# Changing a nanobody against tRNA 2-thiouridine synthesizing protein A

The starting design was a nanobody (VHH) directed at tRNA 2-thiouridine synthesizing protein A from Thiohalomonas denitrificans. All structures and outcomes here are computed predictions, and none was checked by experiment.

Target sequence: MVNWIQRMLSRKQEATVLAVPHTVTLPQTGEVTISRTLDCIGAACPRPQLLTMRVLDELEEGEVIELLSDNPATVETLPALMFSQGGTHMATLKRGDHWRIYMRKGVYEVPKKRF

Starting nanobody: QVQLVESGGGLVQAGGSLRLSCAASGRTSSIYVMGWFRQAQGKEREFVATINWSSGITYYTNSVKGRFTISRDDATNTVYLQMNSLKPEDTAIYYCAALVRGTDGAEGVITSLDYWGQGTQVTVSS

Here is the predicted structure of the unmutated complex.
Amino acid sequence: MVNWIQRMLSRKQEATVLAVPHTVTLPQTGEVTISRTLDCIGAACPRPQLLTMRVLDELEEGEVIELLSDNPATVETLPALMFSQGGTHMATLKRGDHWRIYMRKGVYEVPKKRF
Amino acid sequence: QVQLVESGGGLVQAGGSLRLSCAASGRTSSIYVMGWFRQAQGKEREFVATINWSSGITYYTNSVKGRFTISRDDATNTVYLQMNSLKPEDTAIYYCAALVRGTDGAEGVITSLDYWGQGTQVTVSS
Repeated sequence: MVNWIQRMLSRKQEATVLAVPHTVTLPQTGEVTISRTLDCIGAACPRPQLLTMRVLDELEEGEVIELLSDNPATVETLPALMFSQGGTHMATLKRGDHWRIYMRKGVYEVPKKRF
Repeated sequence: QVQLVESGGGLVQAGGSLRLSCAASGRTSSIYVMGWFRQAQGKEREFVATINWSSGITYYTNSVKGRFTISRDDATNTVYLQMNSLKPEDTAIYYCAALVRGTDGAEGVITSLDYWGQGTQVTVSS
């Protein structure tokens, strides 16, 4: 009984947000500091998208988040969401059985190459 | 590389309509989002509408919902923005933009590249 309730709750549980800064190296960007990590493993749409928008609203221009997902729909939709919401998709990296998606608050100020 | 060519801008009375077009050419097979942004005098560029190429999912900024419709012609790699019930506050330079899947050649890495048109002026007079 408890295990069944735990499975239902974990499937619907909110993603975890960790505010422990760390540094990662991204293709073509180099070293970046990650301000928040959003653990969305097991989360279904639209939860990762809504959480991303909420967290980015709390951040300052130029801050970067890392989102963990095992959901292909999340991997496919987050770059388009950033494009439409004034953020920047920096990279998506496959790490075994999940993806790490890197997104920055705001667009670069010179839109000649982007936006 | 991708080239974007806008057309359809102009001067129109409030309450009128315009249809913007944007034709994509070049290496268009990697396009996965196209859309429209606008920049009014003295303001930052803002999102207007986008369409996801594979899913057809659309997004609109709140101020244009119900008045603007984005659509795609698959055969010509062209997106349209039908703008109805135009208001003076819709006056802006409208830019077509495309988000293209980039790669650095590494397996399991996805990056994004964006391309922009030159812009077309839309002026709505009262």

Residues are numbered sequentially along each chain, not by an antibody scheme. The nanobody sat over a target helix, surrounding its F83 with V33 from CDR1, framework residue F37, T50 from CDR2, and A97 and L99 from CDR3. Along that helix, binder Y32, V33 and F47 touched target P79, A80 and S84, respectively.

CDR3 also ran beside a target strand, where binder G108 and I110 made backbone hydrogen bonds to target K94 and T92. Binder V109 rested against target P27 and L93, while binder S112 and D114 hydrogen-bonded to target H89 and Y108.

Every change below was made in the nanobody. Each mutant was built from, and compared with, the parent sequence, meaning the best design up to that point.

1. V33I enlarged a CDR1 valine that lay against target A80 and F83. The modelled interaction got weaker, and the change was dropped. No reliable pose emerged, but there may have been too little room for an extra carbon against the helix.

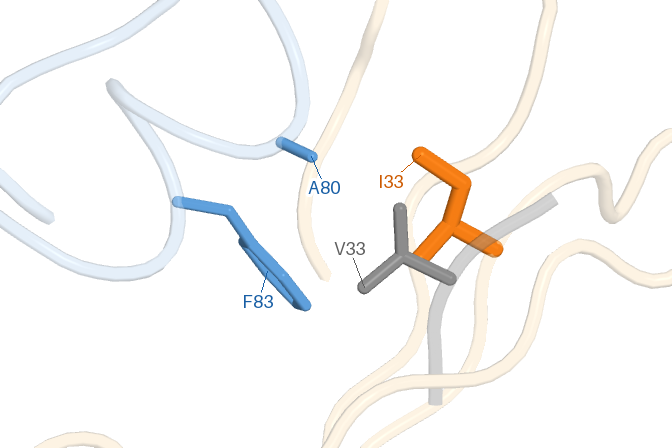
V33I beside target A80 and F83, with the old side chain in gray, the new one in orange and target residues in blue. Each close-up shows one of several predicted models, with close polar atoms joined by dashes; the discussion ignores those that don't recur across predictions.

2. Y32F+E107G removed the hydroxyl from the CDR1 tyrosine touching target P79, and the side chain from a CDR3 glutamate with no lasting target contact. The calculation disfavored the pair, so the parent sequence stood. The mutant could not be placed with confidence, and this comparison alone could not show which change was responsible.

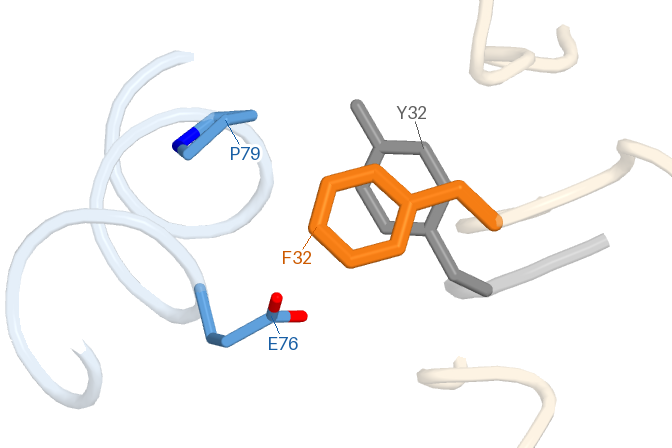
Y32F with target E76 and P79.

3. A106R+D114P altered two CDR3 residues, an alanine with no stable target contact and the aspartate hydrogen-bonded to target Y108. The result was a large predicted gain, and both changes entered the parent sequence. P114 now lay against target Y108, as did binder L99, while R106 found no regular partner. Proline can present a nonpolar ring to a tyrosine and stiffen a loop, which may explain the gain, although neither change was tested alone.

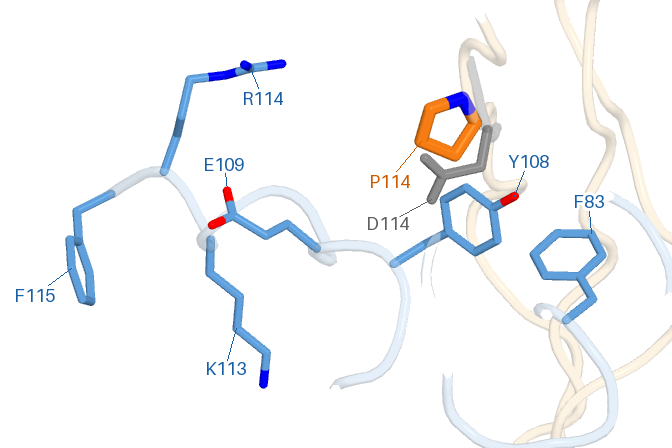
D114P with target F83, Y108, E109, K113, R114 and F115.

4. L99N+T111N put asparagines in place of the CDR3 leucine touching target F83 and Y108 and a threonine that grazed target H89, M90 and A91. This mutant was expected to be a much weaker binder and was set aside. It gave no dependable pose. A polar amide would probably substitute poorly for leucine between two aromatic rings, but T111N may also have contributed.

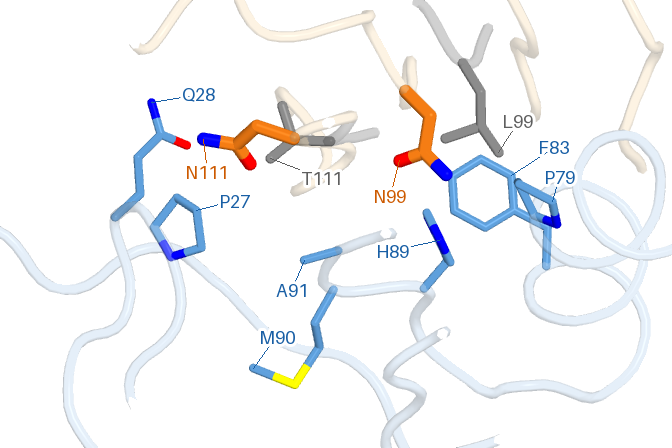
L99N+T111N with target P27, Q28, P79, F83, H89, M90 and A91.

5. I110N replaced the CDR3 isoleucine whose backbone paired with target T92. It was predicted to weaken binding greatly and was not kept. The backbone hydrogen bond survived, and binder T111 even gained contact with target A91, so the contacts did not explain the loss. One possibility is that isoleucine, being beta-branched, supported an extended strand better than asparagine did.

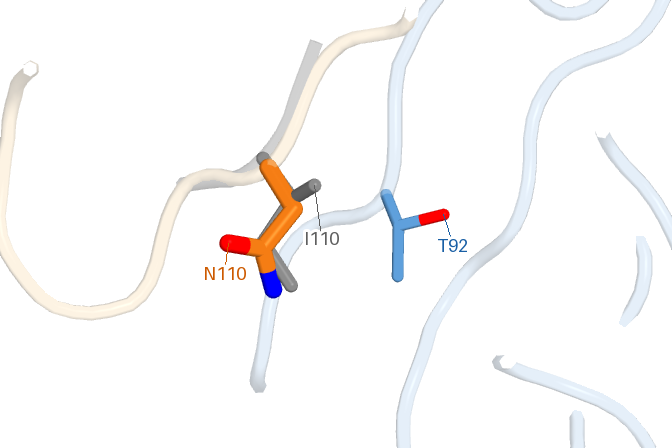
I110N with target T92.

6. Y32F, this time alone, took the hydroxyl off the ring resting on target P79. The calculation favored it, and F32 joined the parent sequence. The ring still met P79, suggesting that a less polar side chain suited this spot. The loss in mutant 2 may therefore have come from E107G or the combination, though that mutant had a different parent sequence.

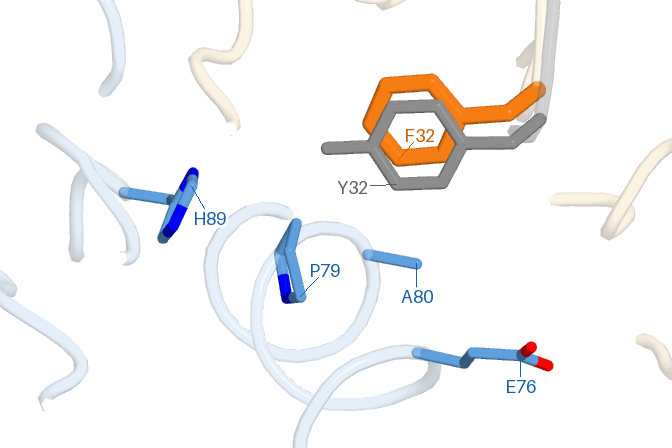
Y32F with target E76, P79, A80 and H89.

7. L99Y+E107Q exchanged the leucine against target F83 and Y108 for tyrosine and neutralized the CDR3 glutamate that lacked a steady partner. A large predicted loss followed, and both were discarded. No trustworthy pose was found. Tyrosine may have been too bulky or too polar for the leucine's place, though its effect could not be separated from that of E107Q.

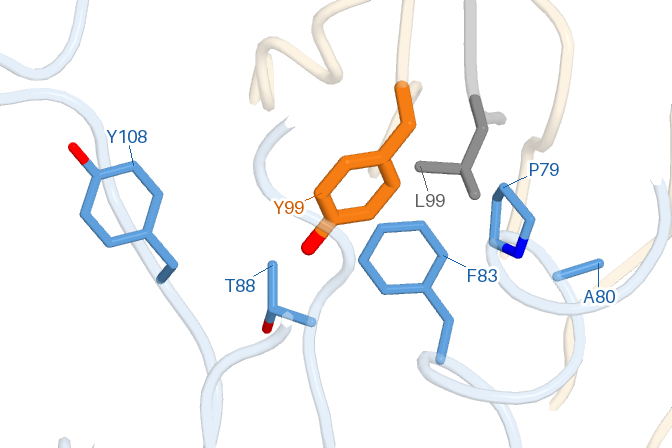
L99Y with target P79, A80, F83, T88 and Y108.

8. L99E+R101Y placed a negative charge at the same leucine position and replaced a CDR3 arginine that brushed target E76 and P79. The modelled interaction became far weaker, leaving the parent sequence as it was. The pose was uncertain, but burying a carboxylate beside target F83 would likely be costly. All three mutants that removed L99 had fared badly, each with a second change alongside.

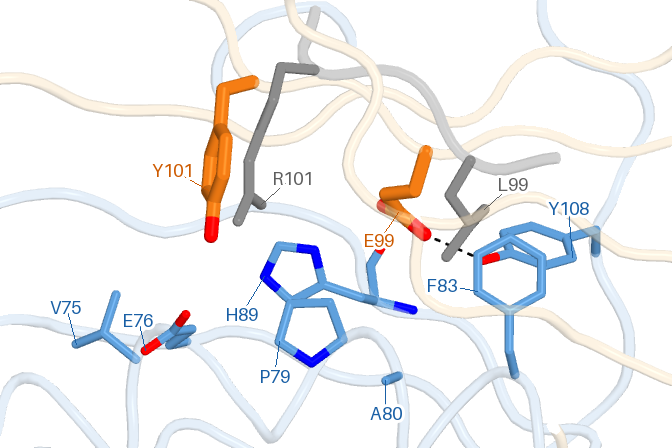
L99E+R101Y with target V75, E76, P79, A80, F83, H89 and Y108.

9. T50A+G108W trimmed the CDR2 threonine touching target F83 and put tryptophan at the CDR3 glycine whose backbone bonded to target K94. The pair was strongly disfavored by the calculation and went no further. It yielded no convincing pose. Glycine allows backbone angles that other residues resist, so tryptophan may have disturbed the strand pairing, although a cost from T50A could not be excluded.

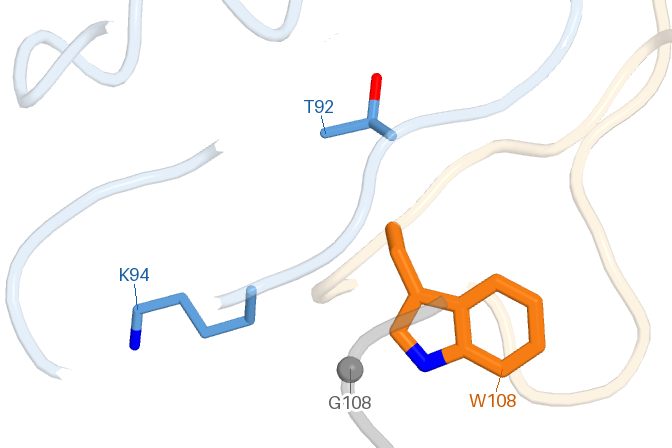
G108W laid onto the parent sequence's pose, with target T92 and K94.

10. A98E introduced glutamate at a CDR3 alanine that only skimmed target F83. The predicted loss was large, and alanine stayed. E98 made no consistent target contact, and the nanobody shifted. Binder V33, T50 and A97 came off target F83, while binder N52 hydrogen-bonded to target E76 and binder S55 leaned on it. The longer, charged side chain probably disrupted the surface holding F83, and the new contacts apparently did not compensate.

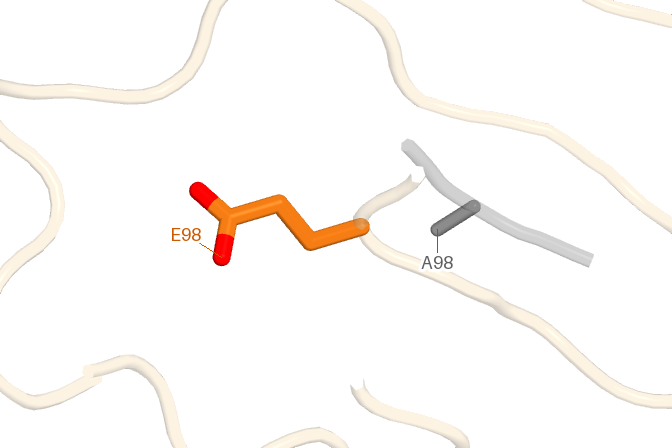
A98E, with no target residue near enough to be drawn.

11. F32I swapped the CDR1 ring on target P79 for a branched aliphatic side chain. Predicted binding was about the same, so the parent sequence retained F32. I32 only grazed target A80. Elsewhere, binder L99 reached target P79, binder T50 moved from target F83 to S84, and binder S112 traded packing against target H89 for a hydrogen bond to target Y108. These adjustments may have made up for the missing ring.

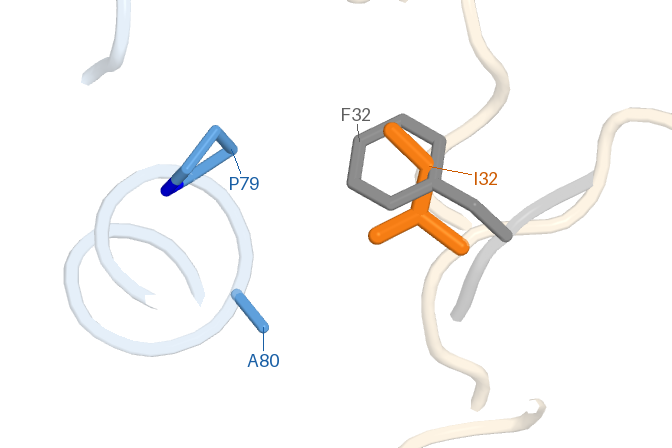
F32I with target P79 and A80.

12. A97L+P114V enlarged the CDR3 alanine against target F83 and replaced the proline against target Y108. Together they were predicted to weaken binding sharply, and neither was carried forward. L97 still touched F83, but the pose moved, V114 merely brushed target T88, and binder L99 lost target Y108. Binder V33 gained target P79, and binder T50 and N52 hydrogen-bonded to the backbone of target A80 and E76. Crowding at F83, loss of the proline's packing, or both could have been responsible.

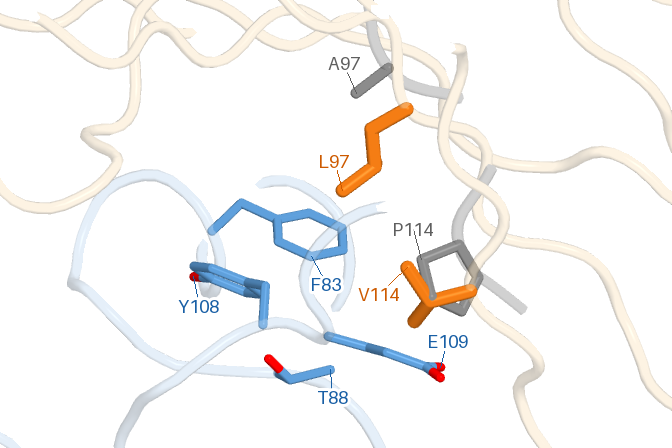
A97L+P114V with target F83, T88, Y108 and E109.

13. V33F put an aromatic ring in place of the valine touching target A80 and F83. The mutant was expected to be a far weaker binder, so valine remained. F33 kept both contacts and binder S112 gained one with target Y108, while binder W116 lost a hydrogen bond to the backbone of target E109. These differences hardly accounted for so large a loss, but together with V33I the outcome suggested limited space at this position.

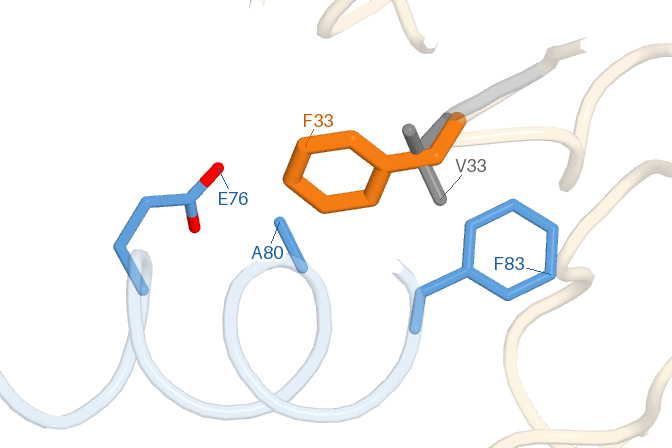
V33F with target E76, A80 and F83.

14. E107I gave a hydrophobic side chain to the CDR3 position where glutamate had no persistent target contact. The calculation showed essentially no difference, and the change was not adopted. Isoleucine did not engage the target either, which suggested that the charge here mattered little. Any cost of the earlier E107G might instead have come from added loop flexibility.

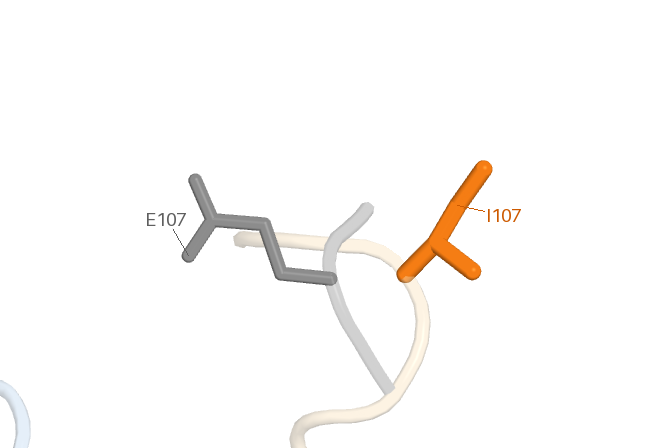
E107I, with no target residue close enough to appear.

15. S112Y replaced the CDR3 serine that touched and hydrogen-bonded to target H89. It was predicted to strengthen binding and became part of the parent sequence. Y112 gave up the hydrogen bond but spanned target P79 and H89, and binder F32 added contacts with target E76 and A80. The broader packing probably outweighed what was lost, including the contact of binder T50 with target F83 and the hydrogen bond from binder W116 to target E109.

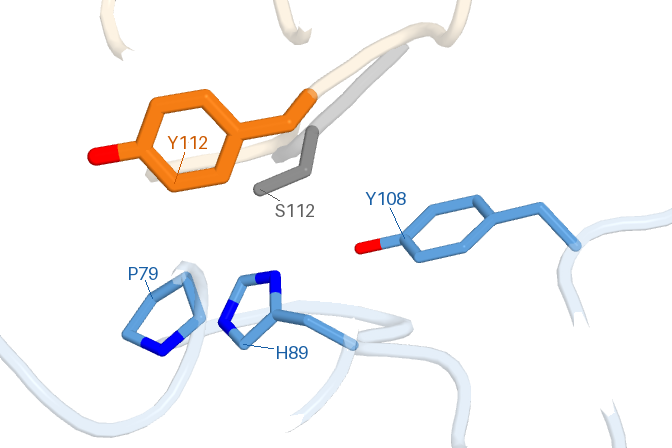
S112Y with target P79, H89 and Y108.

The best design overall was Y32F+A106R+S112Y+D114P. Its interface was modelled with confidence, and it was expected to be a much stronger binder than the starting nanobody.

Final nanobody: QVQLVESGGGLVQAGGSLRLSCAASGRTSSIFVMGWFRQAQGKEREFVATINWSSGITYYTNSVKGRFTISRDDATNTVYLQMNSLKPEDTAIYYCAALVRGTDGREGVITYLPYWGQGTQVTVSS

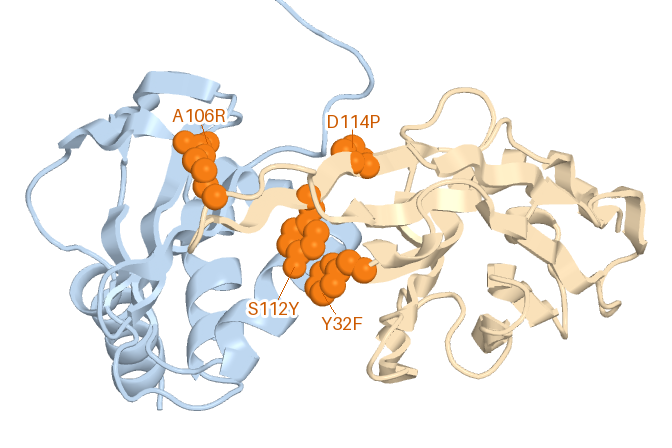
The whole final complex, with the target in pale blue, the binder in pale orange and the side chains that differ from the start as orange spheres.

For this target, the predictions favored a close, nonpolar fit around target F83, built from binder V33, F37, A97 and L99, with binder F47 against target S84. Around that core, they favored a hydrophobic residue at binder position 32 (phenylalanine or isoleucine) and tyrosine at 112 to bridge target P79 and H89. Proline at binder position 114, against target Y108, was favored in company with A106R. The best design also kept binder G108 and I110 paired through their backbones with target K94 and T92, and binder V109 against target P27 and L93.

The predictions argued against enlarging binder V33, putting glutamate at 98 or putting asparagine at 110. With less certainty, because the changes came in pairs, they also argued against replacing binder L99 or P114 and against adding bulk at A97 or G108. Overall, they favored extending the packing at the rim of the interface while leaving the core around target F83 and the paired strand intact.